# Fitting a minibinder to a universal stress protein

Let's begin with the surface our binder covers. It belongs to a universal stress protein from Oceanimonas, and it runs from the end of a strand, through a loop, into a helix. Hydrophobic side chains lie along it, with polar and charged ones around them.

Here is the target sequence: MSVITHILYATDFSDGAAEAAALARDLAEVHGARLHLLHVITELDDRHRRGIPASVMEAFVKEVKTQAMADLHSFQRRYFQGLENQLTTELRLGHSADEILASATETGASLIVLGTRSRRGMEKWLIGSTAERVLRQSALPVLTVPKRS

And here is our starting minibinder, 74 residues long: MSEEEQEAILNFVLIVKEHPENRRILARFLRKHYPELSEEIIEELIALADEDEETLIEKFKKIMEKFQKEEEEQ

In silico complex, binder last:
């Protein structure tokens, strides 16, 4: 019996996403696991929103959502071709770690996979704030995948 | 362009400084929502996101002065 049955992979499309996607794909194939591909649009800094009329801000957020959905679908086609029968996609707006953890609960995930930013030689211990919060707060195994240098 | 509109653009630039994935989206958004801005001005505004906040604000004022002069020459 596999412990890994449902994998949540959260991506921000940044550097290192290819490495994390490849590992998530390999794990899903090896374990016959379902894969849930998640992107979280991070909430914009409240400090700067007050100088923008609400209707103008709403229009900008709509453009951000439209582009993020297109990017998520392109990402799926690029890295997960052939897995469509065991893959789902989701776009959320909010605080990245909170939305990742909520999605993991709602989908019944048994493993969370994240890309992380790493710096060779100088800040090799540095993990992004999203990955750090997920690691601290998750009741599930969390796999962080650094960018290859 | 009103002072309120200029303030909104400044705050969009400050937002995309913290969210670099949104810079191309901001450029497209500025073209649609503020059509009076030339492509040159939009490119200068987006490039400000790479500056520290103090320099960003200082250069923003200069870019808006450049825009104002271009409008006055119409």
């Amino acid at each position: 019996m596999s412990v890994i049955t449902h994998i949540l992979y959260a991506t921000d499309f940044s550097d290192g996403a290819a490495e994390a996607a490849a590992l998530a794909r390999d794990l899903a194939e090896v374990h016959g696991a379902r894969l849930h591909l998640l992107h979280v649009i991070t909430e914009l800094d409240d400090r700067h929103r007050r100088g923008i009329p609400a209707s103008v801000m709403e229009a900008f957020v709509k453009e951000v959502k439209t582009q993020a959905m297109a990017d998520l679908h392109s990402f799926q086609r690029r890295y997960f071709q052939g897995l469509e029968n065991q893959l789902t996609t989701e776009l959320r707006l909010g605080h990245s770690a909170d939305e990742i953890l909520a999605s993991a609960t709602e989908t019944g995930a048994s493993l969370i996979v994240l890309g992380t930013r790493s710096r060779r030689g100088m800040e090799k211990w540095l993990i992004g704030s999203t990955a750090e919060r997920v690691l601290r707060q998750s009741a599930l195994p969390v796999l962080t995948v650094p960018k290859r240098s | 362009m009103s002072e309120e509109e200029q303030e909104a653009i400044l705050n969009f630039v400050l937002i995309v400084k913290e969210h670099p994935e949104n810079r191309r989206i901001l450029a497209r958004f500025l073209r649609k929502h503020y059509p009076e801005l030339s492509e040159e001005i939009i490119e200068e505004l987006i490039a400000l996101a790479d500056e520290d906040e103090e320099t960003l604000i200082e250069k923003f004022k200069k870019i808006m002065e450049k825009f104002q002069k271009e409008e006055e020459e119409q």

Every structure and outcome we discuss is computed, reflecting a model's view of the interface rather than a laboratory measurement.

The binder's first helix follows the target loop and sets F12 against target I52, V56, M57 and F60. Its second helix lays I25, L26 and F29 along the target helix, while binder R28 and K32 form salt bridges with target E63. A script chooses the mutations, making each candidate from the best design so far, which we call the baseline.

## E7P, K32L and E53Q

Together, E7P, K32L and E53Q are predicted to destabilize the complex severely. No reliable arrangement emerges, so we reason from the old contacts. Leucine and glutamine cannot keep the salt bridges to target E63 and R47, and proline may distort the first helix beside target G51. Any of these could contribute.

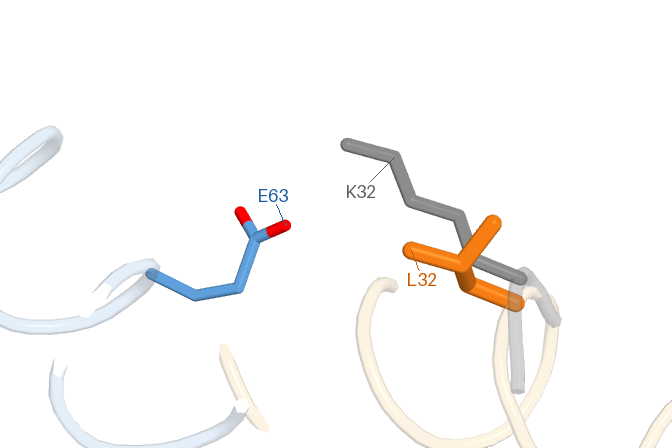
K32L beside target E63, with the old side chain gray, the new one orange and the target residue blue. These views use one predicted model apiece and draw its polar contacts as dashes; the description keeps to bonds found in a majority of the models.

## E7N, R28K and E53I

With E7N, R28K and E53I we get a predicted loss. Binder N7 gains a hydrogen bond to the backbone of target G51, but K28 only grazes target E63 and Q67, where arginine makes polar bonds. Isoleucine gives up target R47, which pairs with binder E18 instead. The new bonds apparently fall short of compensating.

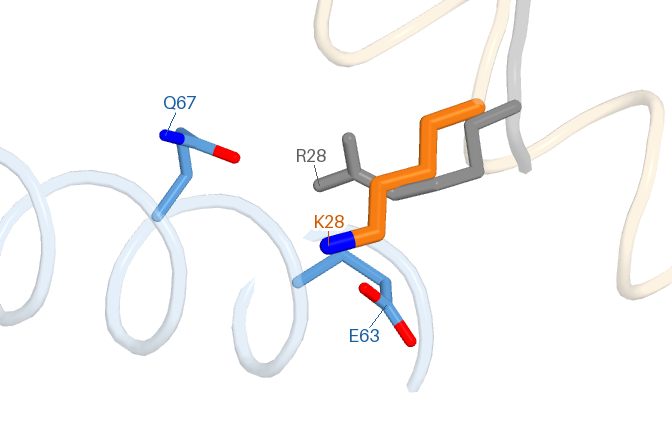
R28K with target E63 and Q67.

## F12Q and R28Q

A large predicted loss follows F12Q and R28Q, and the binder cannot be placed with confidence. Glutamine puts a polar amide where phenylalanine meets the target's hydrophobic patch, plausibly a poor match. The other mutation removes a charge facing target E63, so we cannot blame position 12 alone.

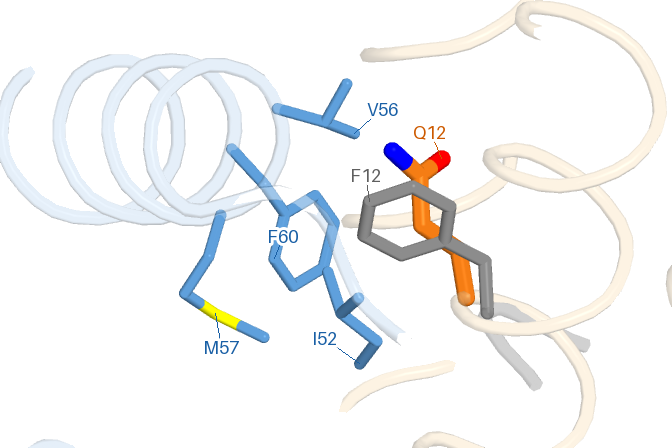
F12Q with target I52, V56, M57 and F60.

## E21L, N22W and E53D

The combination of E21L, N22W and E53D is predicted to destabilize the complex. In the binder's loop, tryptophan reaches beyond target V64 to I41, L44 and F60. Meanwhile, binder L21 finds no lasting partner, and the shorter D53 loses the bridge to target R47. Touching more surface evidently guarantees nothing.

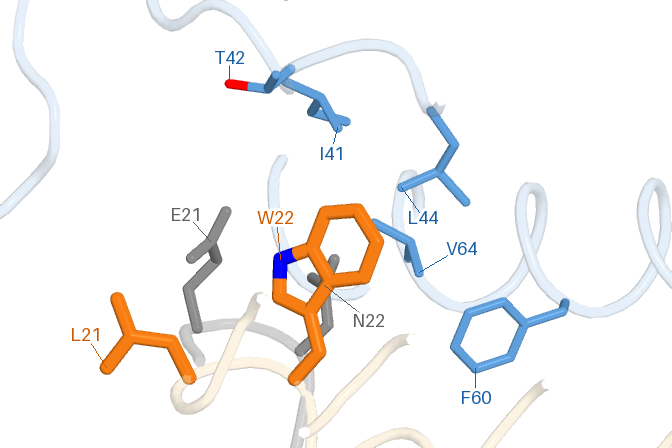
N22W and E21L with target I41, T42, L44, F60 and V64.

## F12D and E53T

For F12D and E53T, the predicted loss is large, with no dependable placement. Burying aspartate among target I52, V56, M57 and F60 would mean stripping water from a charge, a likely cost that echoes the glutamine candidate. Threonine also forfeits the bridge to target R47. Our baseline remains the starting design.

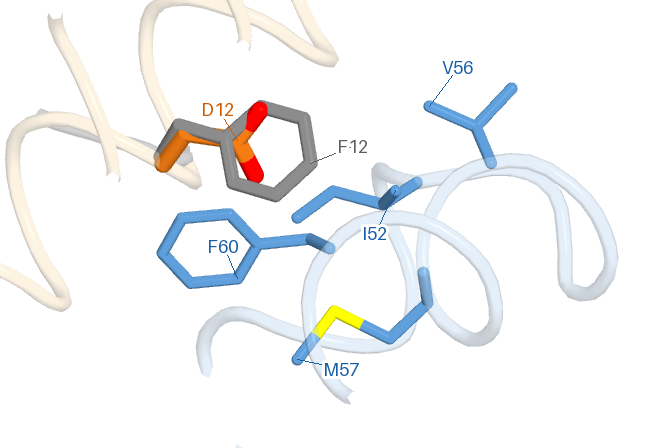
F12D, laid onto the earlier design's pose, with target I52, V56, M57 and F60.

## N11G, F12L and A49L

Together, N11G, F12L and A49L are predicted to stabilize the complex, and all three enter the baseline. Binder L12 keeps hydrophobic contact with target I52 and F60, while G11 surrenders a hydrogen bond to target H48. Binder L49, in the third helix, has no consistent target partner.

Now look at the neighbours. Binder I15 reaches target R49, binder V16 meets target F60, and binder H19 switches its hydrogen bond from target T42 to the backbone of D45. Perhaps smaller side chains let the first helix settle differently, though no single mutation earns the credit.

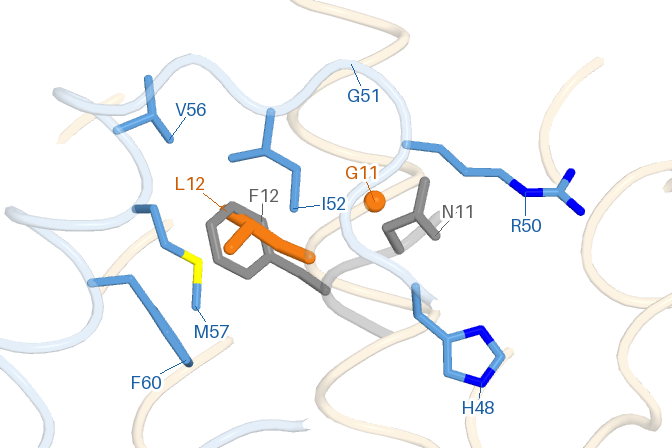
F12L and N11G with target residues including H48, I52 and F60.

## L12F, I15A and H33D

Next, L12F, I15A and H33D bring a steep predicted loss and leave the binder's position uncertain. Alanine is probably too short to replace isoleucine against target L44, H48, R49 and M57, and aspartate may repel target E63. The starting design accommodates phenylalanine, which makes it a less obvious suspect.

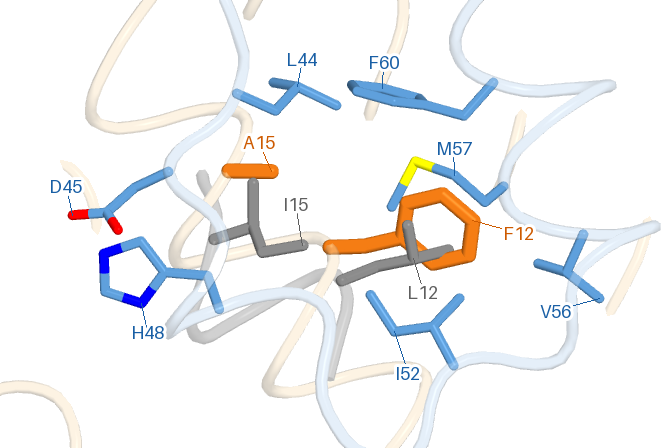
I15A and L12F with target residues including L44, H48, I52, M57 and F60.

## A8E, I15L and E21Q

The prediction for A8E, I15L and E21Q is a loss. Binder E8 meets target P53, and binder Q21 hydrogen-bonds to target T42. But leucine at 15 trades target L44, H48 and R49 for I52 and F60, and binder H19 loses its bond to target D45. Side-chain branching may matter here, even at equal size.

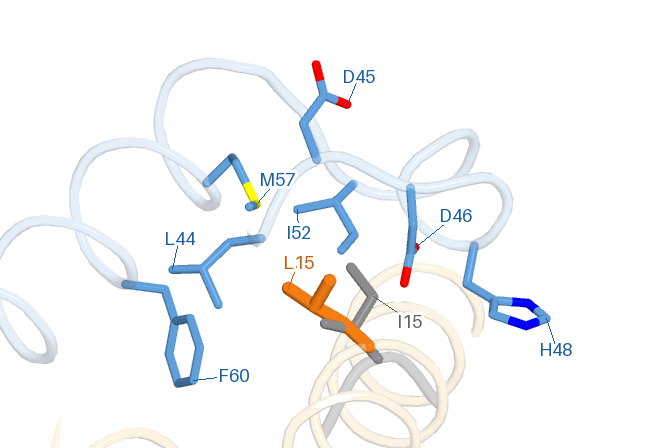
I15L with target residues including L44, H48, I52, M57 and F60.

## R24H, R28K and I57E

Predicted stability holds about level with R24H, R28K and I57E, so we keep the baseline. Lysine again loosens the contacts with target E63 and Q67, while binder H24 comes to rest against that glutamine. These effects may cancel, or both may be small. Binder position 57 stays out of the interface.

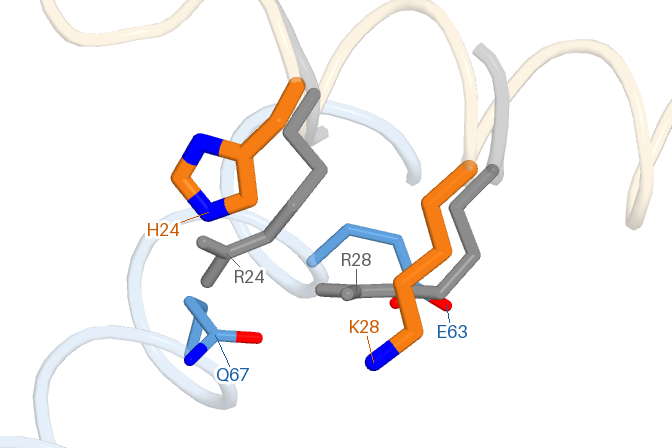
R28K and R24H with target E63 and Q67.

## A8N, I25W and Y34F

Introducing A8N, I25W and Y34F is predicted to destabilize the complex. Tryptophan, in the second helix, leaves target F60 and E63 and extends toward A68 and D71, suggesting that it is too bulky for isoleucine's seat. Binder N8 picks up target V56, but binder F29 and position 34 lose touch with it.

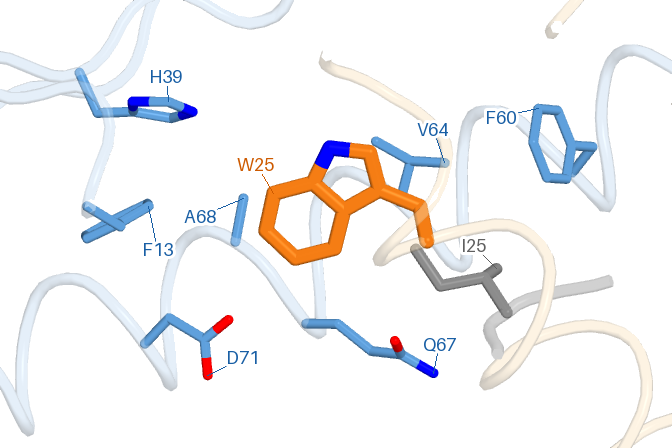
I25W with target residues including F60, V64, Q67, A68 and D71.

## I25V and R28Q

With I25V and R28Q we get a predicted gain, and both are carried forward. Valine retains target F60, E63, V64 and Q67 with one carbon fewer. Glutamine gives up arginine's polar bonds, yet binder R24 now bridges to target D71, and binder N22 meets target V64. A closer fit of the second helix could explain this.

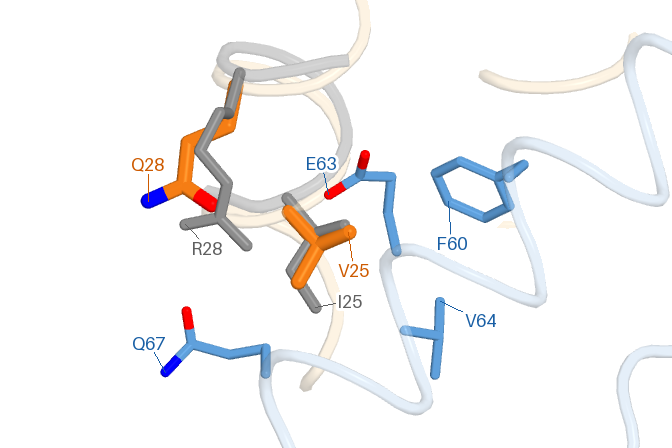
I25V and R28Q with target F60, E63, V64 and Q67.

## E7D, G11S and R24I

Little changes in the prediction with E7D, G11S and R24I, and the baseline stands. Binder D7 skims target G51 as glutamate does, and serine adds contact with target I52. Isoleucine drops the bridge to target D71, so that bridge seems either dispensable or offset here.

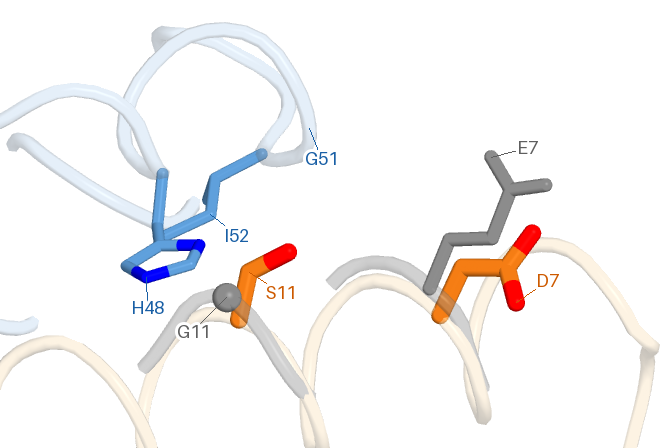
G11S and E7D with target H48, G51 and I52.

## L14V and L26K

The pair L14V and L26K is predicted to destabilize the complex greatly, leaving no trustworthy arrangement. In the baseline, binder L14 rests on target H48 and binder L26 on target F60. Valine shortens the reach, and lysine brings charge to a hydrophobic contact; either could be responsible.

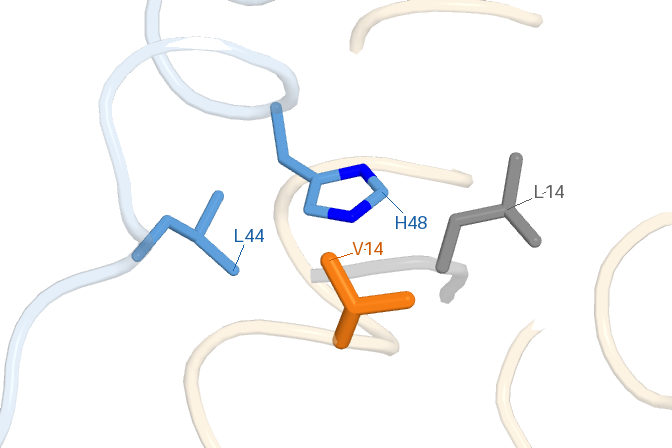
L14V with target L44 and H48.

## E43Q and E72G

E43Q and E72G leave predicted stability essentially unchanged, and neither is kept. These positions, in the binder's third and fourth helices, make no sustained target contact before or after, which fits the outcome.

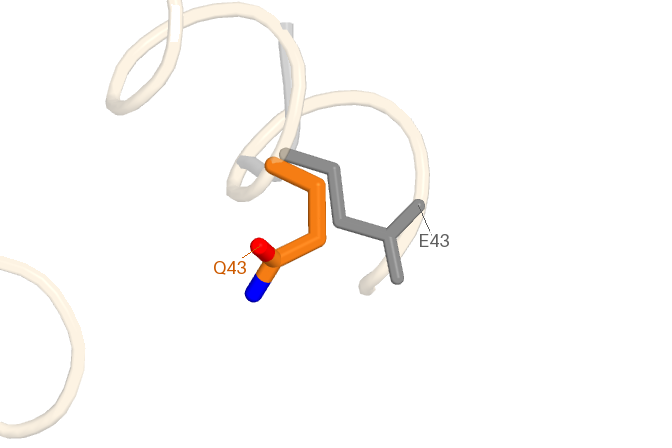
E43Q, with no target residue near enough to draw.

## A8G, R24H and L26I

A predicted loss accompanies A8G, R24H and L26I. Isoleucine still contacts target F60, but histidine loses target Q67 and D71, and binder H19 again releases the backbone of target D45. Glycine may also loosen the first helix. Since the R24I candidate loses the same salt bridge without a net penalty, that bridge alone is an unconvincing explanation.

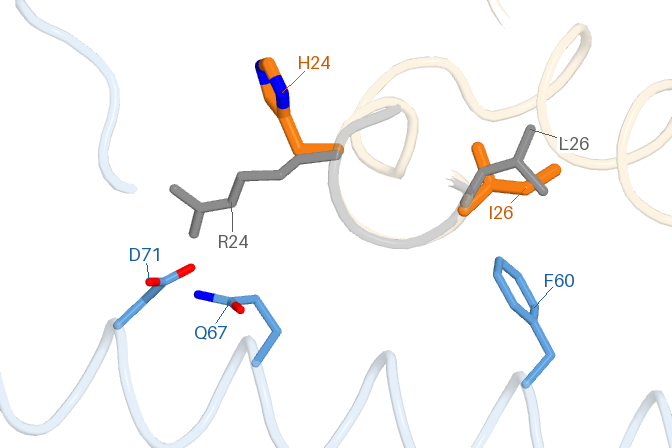
R24H and L26I with target F60, Q67 and D71.

## L14E and V25I

For L14E and V25I, we see a predicted loss. Isoleucine touches the same target residues as valine, so the visible changes lie along the target loop. Binder E14 and I15 both lose target H48, and the bond from binder H19 to target D45 disappears. Glutamate may disrupt this patch, although the added bulk at 25 could also count.

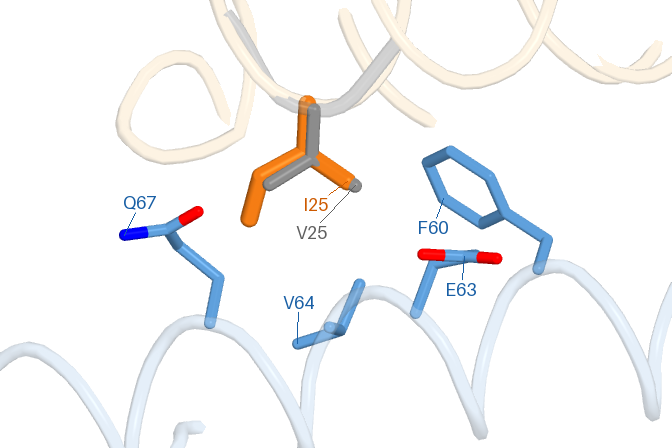
V25I with target F60, E63, V64 and Q67.

## I15Y, E18R and H19R

Combining I15Y, E18R and H19R is predicted to destabilize the complex. Tyrosine leaves target H48 and R49 for F60, and binder R19 keeps target L44 without the bond to D45. Binder R18 does hydrogen-bond to target H48, but binder L14 loses that partner. The larger side chains seem to fit the target loop less well.

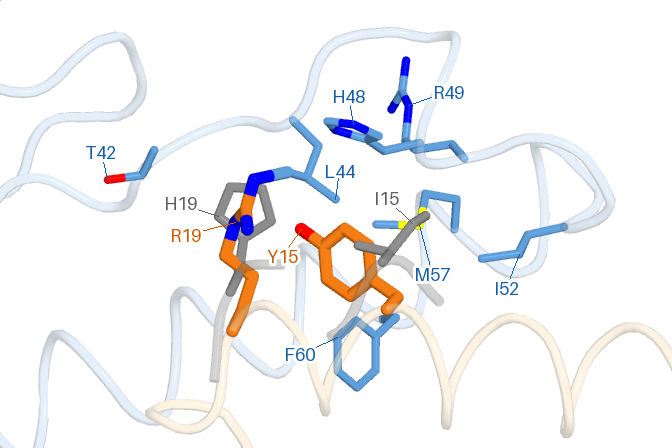
I15Y and H19R with target residues including L44, H48, R49, M57 and F60.

## E18K, E21Q and E53L

E18K, E21Q and E53L produce a predicted loss that the contacts don't explain. Binder K18 engages target H48 more fully, binder Q21 still brushes target T42, and position 53 loses only a glancing contact. Removing three negative charges might matter near the target loop's arginines, but that is conjecture.

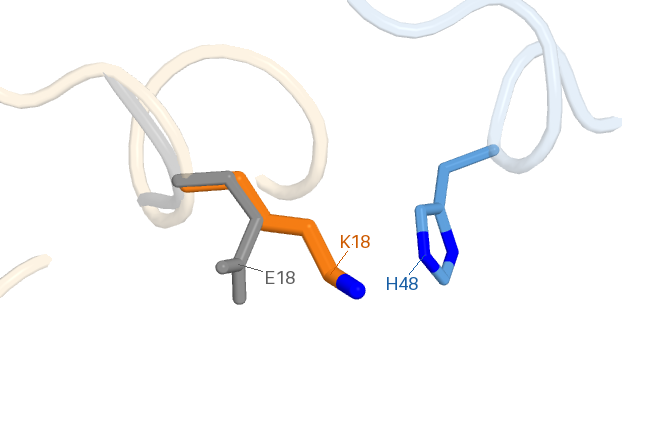
E18K with target H48.

## Q28R, H33Y and E70M

The prediction is roughly neutral for Q28R, H33Y and E70M, so the baseline stays. Arginine recovers its bonds to target E63 and Q67, tyrosine leans on target A59 and E63, and methionine finds no target partner. Binder R24, however, loses target D71, so we may simply be exchanging one salt bridge for another.

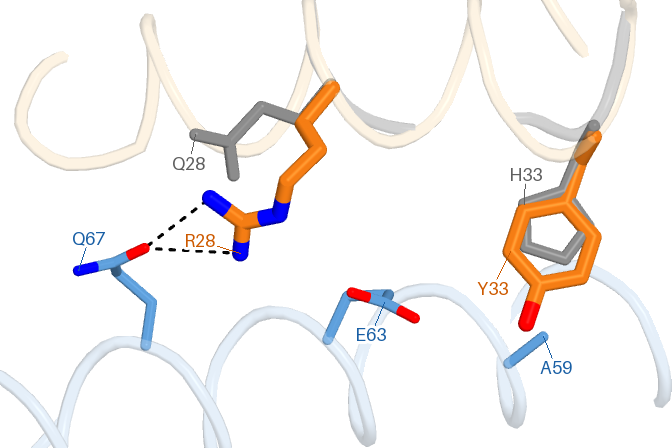
H33Y and Q28R with target A59, E63 and Q67.

## N11G, F12L, I25V, R28Q and A49L together

Our best design carries these five mutations, a predicted gain over the start, with a confidently modelled interface.

Its sequence is: MSEEEQEAILGLVLIVKEHPENRRVLAQFLRKHYPELSEEIIEELIALLDEDEETLIEKFKKIMEKFQKEEEEQ

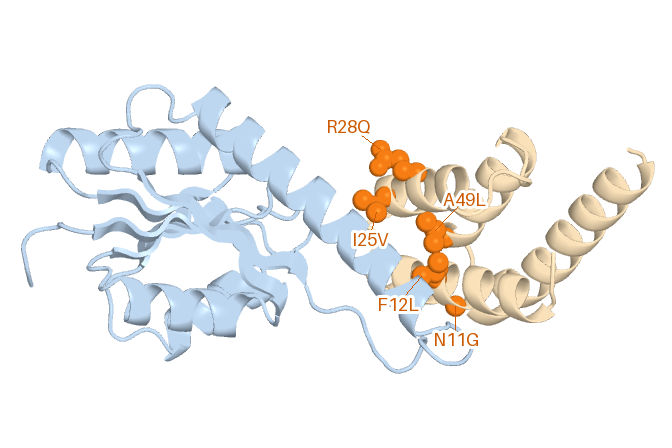
The whole final complex, with the target pale blue, the binder pale orange and side chains that differ from the start as orange spheres.

So what does this target want? Along its loop and hydrophobic patch, the predictions favor medium-sized aliphatic side chains: binder L12 against target I52 and F60, binder L14 against target H48, and binder I15 against target L44, H48, R49 and M57. Binder H19 adds a hydrogen bond to the backbone of target D45, which several losing candidates lack.

Along the target helix, they favor surrounding F60 with binder V16, V25, L26 and F29, keeping position 25 compact. At the edge, binder K32 and R24 pair with target E63 and D71, though the bridges from positions 24 and 28 appear negotiable.

Because mutations come in groups, the cautions remain inferences. The predictions favor avoiding polar or charged residues at binder positions 12, 14 and 26, reshaping at 15, tryptophan at 25 and proline in the first helix. Above all, they favor a well-fitted hydrophobic centre over simply adding contacts.